Biochemist: Which surface does the binder cover on this anti-sigma factor antagonist from Catellatospora methionotrophica? We start from a helical minibinder of 92 residues.

Target: MATSEPEGRFAVRRQVHEDRVVVWLQGEIDLMVADRLLSELHAAVEQSPEIEVDLAEVTFLDSTGIRALLNAHAAALRLGHRIYVTNASGIVMQVLEVTGVDSLLTADPRDRRPQGR

Starting binder: SEAAEEVRRMLRLLDSLRRELMEAVREGDPEARELLRENEELYERAEEAEEALEEDPEVGETEEFKELKRGIVEALKDFVREVFEAIRRAAQ

The predicted pose of the binder on its target:
């Protein structure tokens, strides 16, 4: 069994903007942090009709993280709110793509307008 | 190495899915047992790739290894899709 160790600490921040709440995530999302992630996502969904989950600093995402995102999406849908993910890369993007989460939690142009008019 | 880190992340993802499938098997889901066997087969393929990289890190730069890794990645993507489709069905 090789010694492997995640280097990242999991961090979550919430930034409130006029038109949305941005939930910024950092590090590795697995069973150890899934409850915190779900709590933060549910709070954001209750707080704003538009929630962006920024994955730019997320280096790993497993099934528990996917379940948290899907649960938050279902909660948002029940309130008539939207939650979407942005900035995923690497294996995180691959996981989101094949699970359909990227399509389900997309920044759908039908529901968002560009800032420029 | 970059290739070794990538393979280790695949193994971690497969471990996560294995735990979910083991729970489903204990709850009597017949679909989960077949998926668990697929998980084990893919895990063994990824584990062999990791061992090859640990034994000779330069193997990761060969075209043969890159093709092997691509095949594992494609199989992993298909497998993840299957597992989450099954999870979604069981939730509804």
């Amino acid at each position: 069994m090789a010694t492997s160790e995640p280097e990242g600490r999991f961090a979550v921040r919430r930034q409130v903007h006029e038109d949305r709440v941005v939930v910024w995530l950092q590090g590795e999302i697995d069973l150890m942090v899934a409850d915190r992630l779900l709590s933060e996502l549910h709070a954001a969904v209750e707080q704003s009709p538009e929630i962006e989950v920024d994955l730019a600093e997320v280096t790993f995402l497993d099934s528990t993280g996917i379940r948290a995102l899907l649960n938050a999406h279902a909660a948002a849908l029940r309130l008539g709110h939207r939650i979407y993910v942005t900035n995923a890369s690497g294996i995180v993007m691959q996981v989101l793509e094949v699970t359909g989460v990227d399509s389900l939690l997309t920044a759908d142009p039908r529901d968002r307008r560009p800032q420029g008019r | 190495s970059e290739a070794a880190e990538e393979v280790r992340r695949m193994l971690r993802l497969l471990d996560s899915l294995r735990r979910e499938l083991m729970e489903a098997v204990r709850e009597g889901d017949p679909e989960a047992r077949e998926l668990l066997r697929e998980n084990e087969e893919l895990y063994e393929r990824a584990e062999e790739a990791e061992e090859a990289l640990e034994e000779d890190p330069e193997v990761g730069e060969t075209e043969e290894f890159k093709e092997l890794k691509r095949g594992i990645v494609e199989a992993l993507k298909d497998f993840v899709r299957e597992v989450f489709e099954a999870i979604r069905r069981a939730a509804q």

Structural biologist: It covers a patch of loops and helices, using its own helices 1 and 4. The target's loops offer acidic E28, D30 and D62 around aromatic F60, while its helices offer polar S63, basic R67 and hydrophobic I66 and V98. All structures here, and all verdicts on whether binding rises, falls or holds, are computed rather than measured.

Biochemist: Call the best design so far the reference. How does round 1, S16G+E54L+F84L, compare with it?

Structural biologist: It is a poorer predicted binder, with no reliable placement on the target. In the reference, binder S16 hydrogen-bonds to target S63, and binder F84 rests against target S63, I66 and T99; binder E54 has no steady partner. Glycine removes a hydroxyl and may loosen helix 1, while leucine offers less surface than phenylalanine. Either could matter.

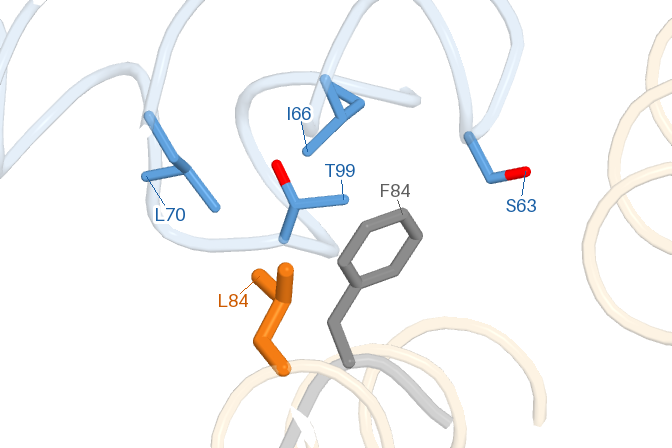
F84L near target S63, I66, L70 and T99, with the old side chain gray, the new one orange and target residues blue. Each close-up shows one of several predicted models, with close polar atoms joined by dashes; the text follows the consensus of the predictions, so the two can differ.

Biochemist: What about R12H+R81M in round 2?

Structural biologist: It is predicted to bind more weakly, and its position is again uncertain. Binder R12 forms salt bridges with target E28 and D30 and lies against F60, whereas binder R81 only grazes target V98. Histidine is shorter and mostly uncharged, so I suspect it cannot serve that acidic pair.

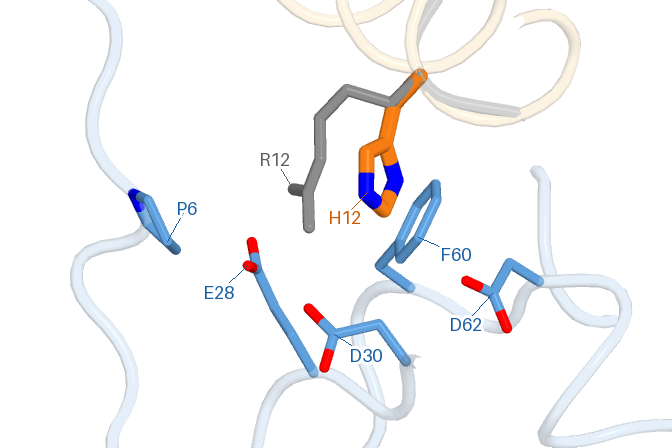
R12H, laid onto the reference pose, near target E28, D30 and F60.

Biochemist: And round 3, R9Q+I72V+A86E?

Structural biologist: That is a far better predicted binder and becomes the reference. Binder residue 9 moves from target F60 to I91. Binder residue 86, previously without a partner, gains a salt bridge to target R67, while residue 72 stays off the interface.

The whole binder also shifts: its L13, L17 and V73 pick up target V95, S63 and V98, respectively, while its R12 loses target D30 and its E20 loses target S63. The new charge pair and added packing plausibly help, but no single mutation can take the credit.

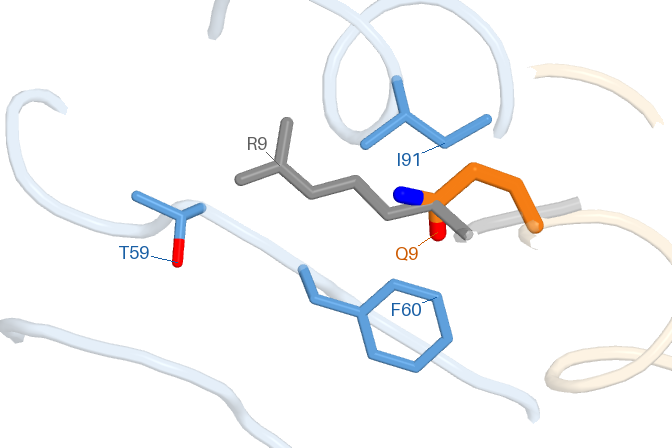
R9Q beside target T59, F60 and I91.

Biochemist: With those three carried forward, what does E20M+I87M do in round 4?

Structural biologist: It is predicted to bind much more weakly. Binder E20 had a salt bridge to target R67; methionine touches R67 and S63 but cannot pair charges. Binder I87 sat against target L70, N71 and A74, and its replacement meets R67 instead. The pose shifts, and binder L13 loses target F60 and V95, so the cost may be spread widely.

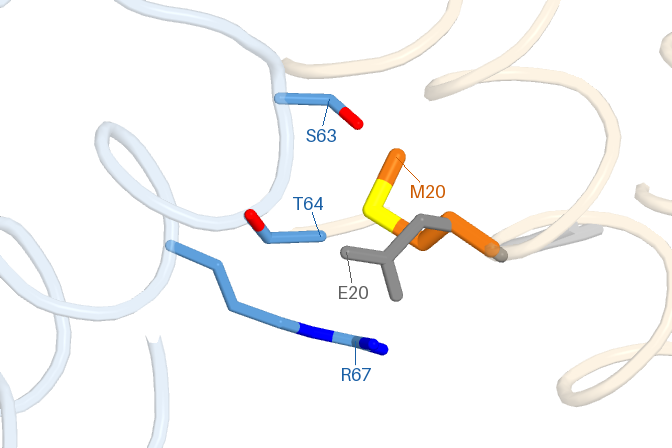
E20M beside target S63, T64 and R67.

Biochemist: Round 5 brings A4L+E40D. What happens?

Structural biologist: Predicted binding is essentially unchanged, and the reference stays. These positions, on binder helices 1 and 2, make no steady target contact before or after, which probably explains the tolerance.

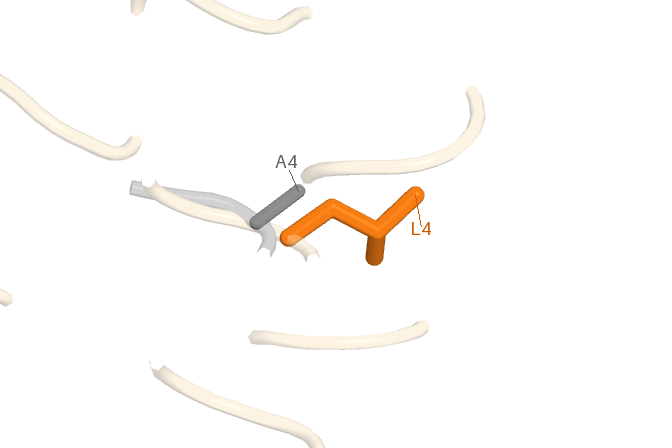
A4L, with no target residue close enough to draw.

Biochemist: How does Q9R+R12K+F84Y fare in round 6?

Structural biologist: It is a far poorer predicted binder, and the contacts don't explain why. Binder residue 9 still touches target I91, lysine 12 keeps target E28 and F60, and tyrosine 84 keeps target L70 and L104, the phenylalanine's partners in the reference. A hydroxyl among leucines might be costly, but that is a guess.

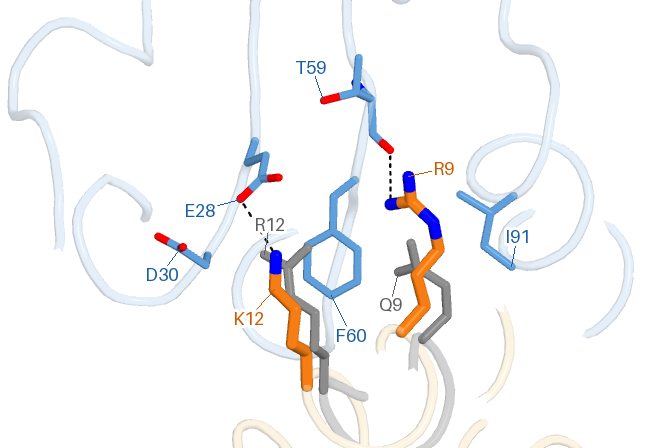
R12K and Q9R near target E28, D30, F60 and I91.

Biochemist: What of Q9Y+L76N in round 7?

Structural biologist: Predicted binding is much weaker. The tyrosine reaches target F60 and V95 as well as I91, and hydrogen-bonds to the L61 backbone. Binder L76 lightly brushed target I66, V98 and T99; asparagine settles against T99, and binder F79 loses target R67. A polar amide in that largely hydrophobic spot may outweigh the added contacts, or the tyrosine itself may fit badly.

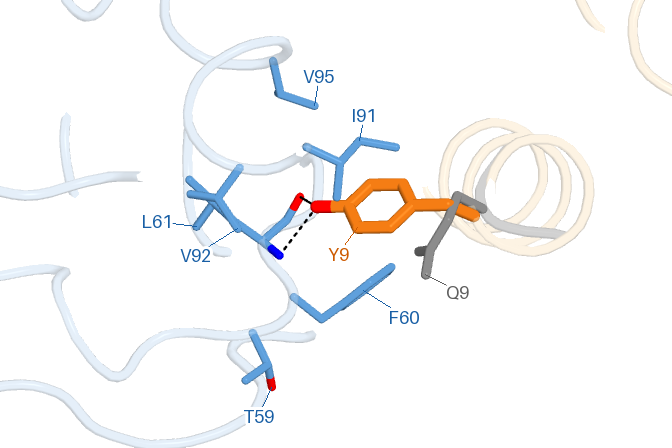
Q9Y among target F60, L61, I91 and V95.

Biochemist: And Q9E+E86W in round 8?

Structural biologist: This is a much poorer predicted binder, with no dependable pose to inspect. Tryptophan cannot keep binder E86's salt bridge to target R67, and glutamate puts a charge where binder Q9 met hydrophobic target I91. Both are plausible costs.

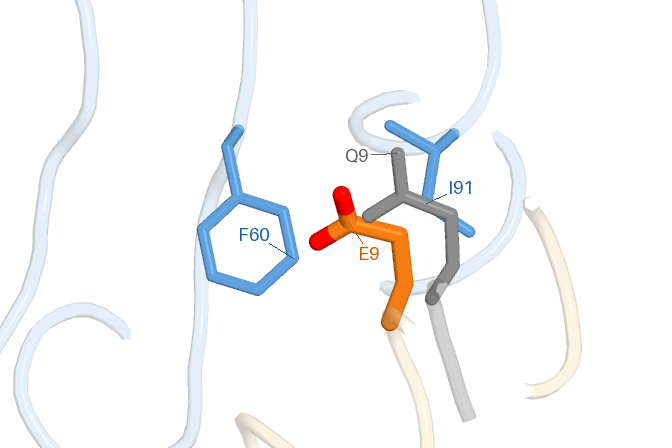
Q9E, overlaid on the reference pose, near target F60 and I91.

Biochemist: Round 9 is E20Q+F79D. How does it compare?

Structural biologist: It is predicted to bind far more weakly. Both new side chains hydrogen-bond to target S63, while binder S16 and L17 lose their hold on it. Gone too are binder E20's salt bridge to target R67 and the F79 ring's packing against target S63, I66 and R67. The new hydrogen bonds seem a poor exchange.

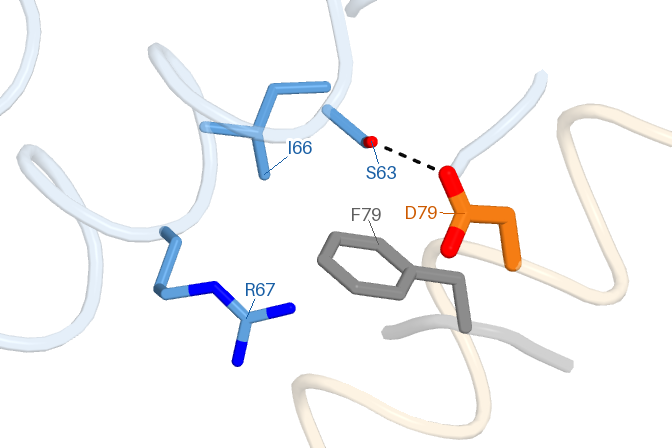
F79D beside target S63, I66 and R67.

Biochemist: What does V73G+D78N do in round 10?

Structural biologist: It is predicted to bind more tightly, so both mutations join the reference. Binder V73 leaned on target V98, which glycine hardly reaches, but binder L76 now packs against target V95 and binder K77 against V98. Residue 78 has no steady target contact in either form. Glycine usually destabilizes a helix, yet less bulk may let helix 4 settle closer here. D78N could also contribute.

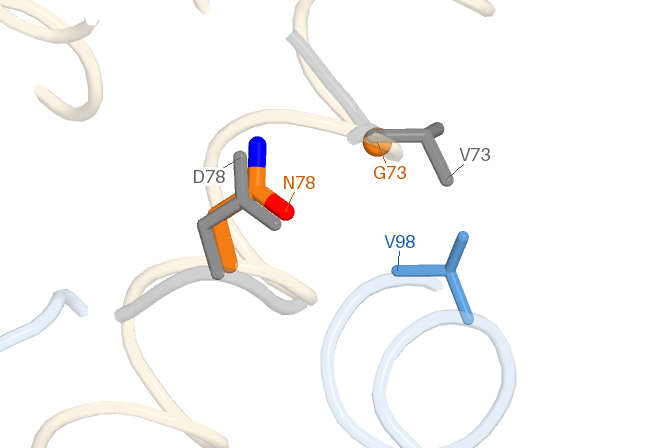
V73G and D78N, with target V98.

Biochemist: From there, what about round 11, Q9R+L17K+V80I?

Structural biologist: It is a far poorer predicted binder and cannot be placed with confidence. In the reference, binder Q9 meets target I91, binder L17 meets target S63, and binder V80 sits against target L70 and T99. Extra positive charge on helix 1 or extra bulk at 80 could upset that fit.

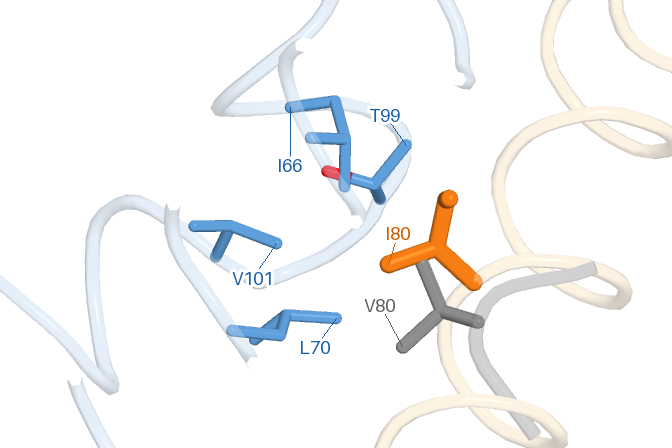
V80I among target I66, L70, T99 and V101.

Biochemist: And E20W+L76N in round 12?

Structural biologist: Much weaker binding is predicted, without a trustworthy pose. Tryptophan removes the charge that paired with target R67, and asparagine replaces the leucine now touching target V95. Both variants carrying L76N fare badly, which suggests a hydrophobic preference there, though neither isolates it.

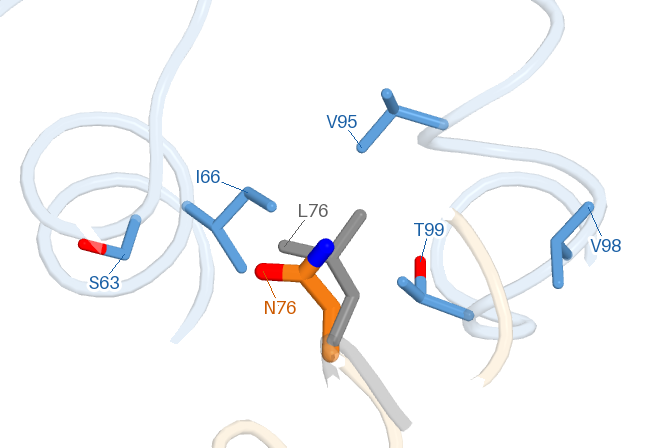
L76N near target I66, V95, V98 and T99.

Biochemist: How does round 13, F79M+V83D, turn out?

Structural biologist: It is predicted to bind far more weakly. Methionine trades the ring's packing on target S63, I66 and R67 for a backbone hydrogen bond with R67. Binder residue 83 leaves target L70 to form a salt bridge with R67, while binder E86 loses its own. Binder V80 also loses L70. The aspartate apparently competes for an arginine already paired, at the expense of hydrophobic cover.

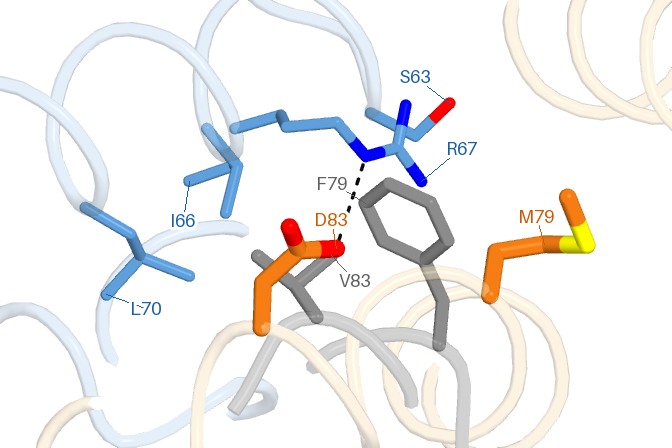
F79M and V83D beside target S63, I66, R67 and L70.

Biochemist: What about E86A+I87L in round 14?

Structural biologist: That gives a much poorer predicted binder whose placement is unresolved. Alanine cannot form the salt bridge to target R67, and leucine, branched differently from isoleucine, may fit target L70, N71 and A74 less well. This agrees with a role for binder E86 without proving one.

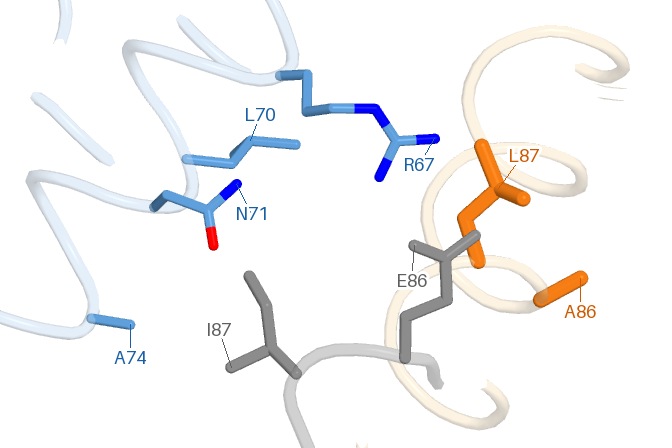
I87L and E86A, laid onto the reference pose, near target R67, L70, N71 and A74.

Biochemist: Round 15 combines R12E+E20N+F79W. What follows?

Structural biologist: Predicted binding drops sharply. In the current reference, binder R12 pairs with both target E28 and D30; glutamate keeps only the F60 contact and is probably repelled by those acids. Asparagine 20 swaps the salt bridge with target R67 for a hydrogen bond to S63. Tryptophan keeps the phenylalanine's partners, but binder K77, V80 and I87 each lose some packing, perhaps because of its bulk.

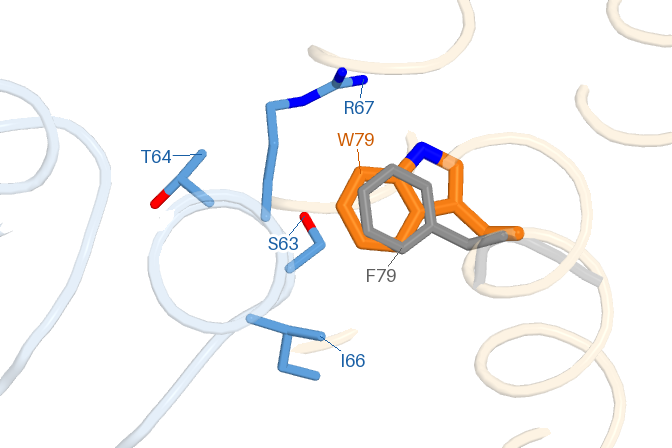
F79W beside target S63, T64, I66 and R67.

Biochemist: And K77W+V80I in round 16?

Structural biologist: It is a far poorer predicted binder. Binder residue 77 moves from target V98 to T99. Isoleucine 80 keeps target L70 and T99 and adds I66, but binder F79 loses I66. The larger side chains may be displacing a neighbor from a space already well filled.

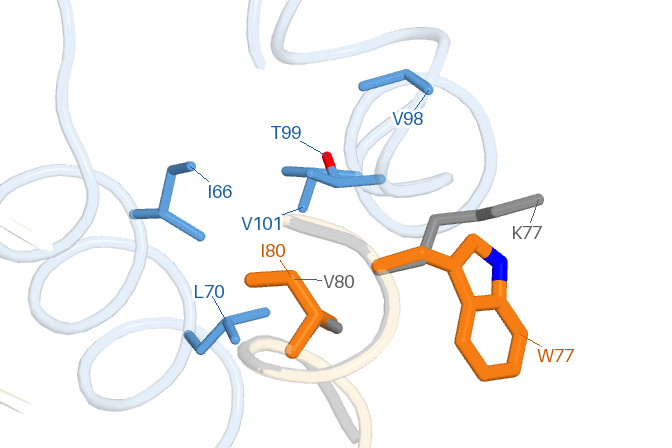
V80I and K77W near target I66, L70, V98 and T99.

Biochemist: What does E20V+F79Q do in round 17?

Structural biologist: It is predicted to bind much more weakly, and no clear pose emerges. Binder E20 and F79 both engage target R67 in the reference, one by charge and one by packing. Valine lacks the charge and glutamine the ring, so both interactions are presumably compromised.

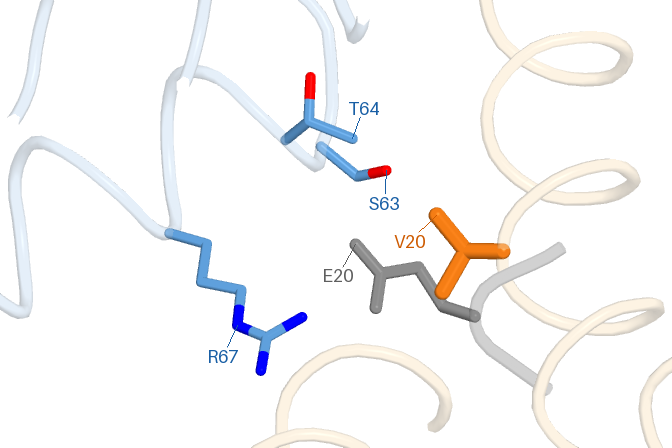
E20V near target S63, T64 and R67.

Biochemist: How about E20A+K77Y+V80I in round 18?

Structural biologist: The result is a much poorer predicted binder. Alanine 20 gives up the salt bridge and has no steady target contact. Tyrosine 77 only skims target V98, T99, G116 and R117, where lysine packed against V98. Isoleucine 80 again reaches target I66, while binder F79 loses both I66 and R67. That repetition suggests crowding, although V80I never appears alone.

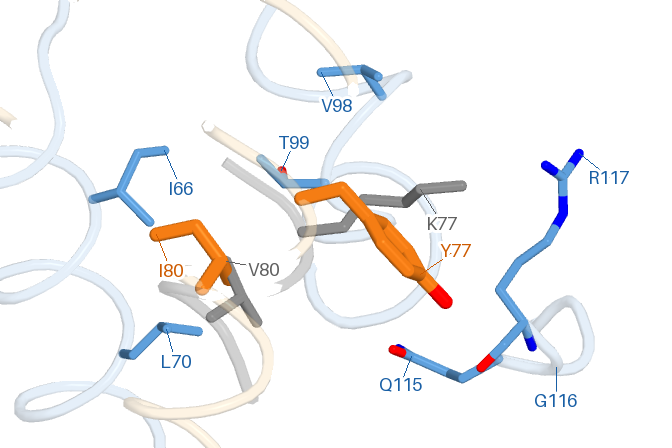
V80I and K77Y near target I66, L70, V98, T99, G116 and R117.

Biochemist: Which design is best overall?

Structural biologist: The reference from round 10, carrying R9Q+I72V+V73G+D78N+A86E. It is a far better predicted binder than the start, and its interface is modelled with confidence.

Its sequence: SEAAEEVRQMLRLLDSLRRELMEAVREGDPEARELLRENEELYERAEEAEEALEEDPEVGETEEFKELKRGVGEALKNFVREVFEEIRRAAQ

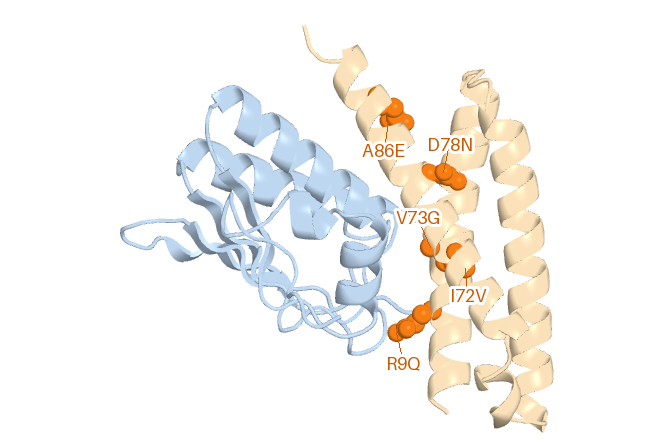
The final complex, with the target pale blue, the binder pale orange and side chains that differ from the start as orange spheres.

Biochemist: So what does this target want from a binder?

Structural biologist: The predictions favor snug hydrophobic packing flanked by matched charges. On binder helix 1, that means arginine at 12 for target E28, D30 and F60, serine at 16 to hydrogen-bond with target D62 and S63, and glutamate at 20 for target R67. Neutral glutamine at 9 meets target I91, while leucines at 13 and 17 cover target F60, V95 and S63.

On binder helix 4, they favor phenylalanine at 79 against target I66 and R67, with another glutamate for R67 at 86. Binder V80, V83, F84 and I87 surround target L70. Binder L76 and K77 reach target V95 and V98, possibly helped by a small residue at 73.

They disfavor removing those salt bridges, putting polar side chains at 76, 79 or 83, and adding bulk at 77 or 80. Because the mutations came in groups, each preference is an inference, but new contacts repeatedly fail to improve predicted binding when established ones are lost.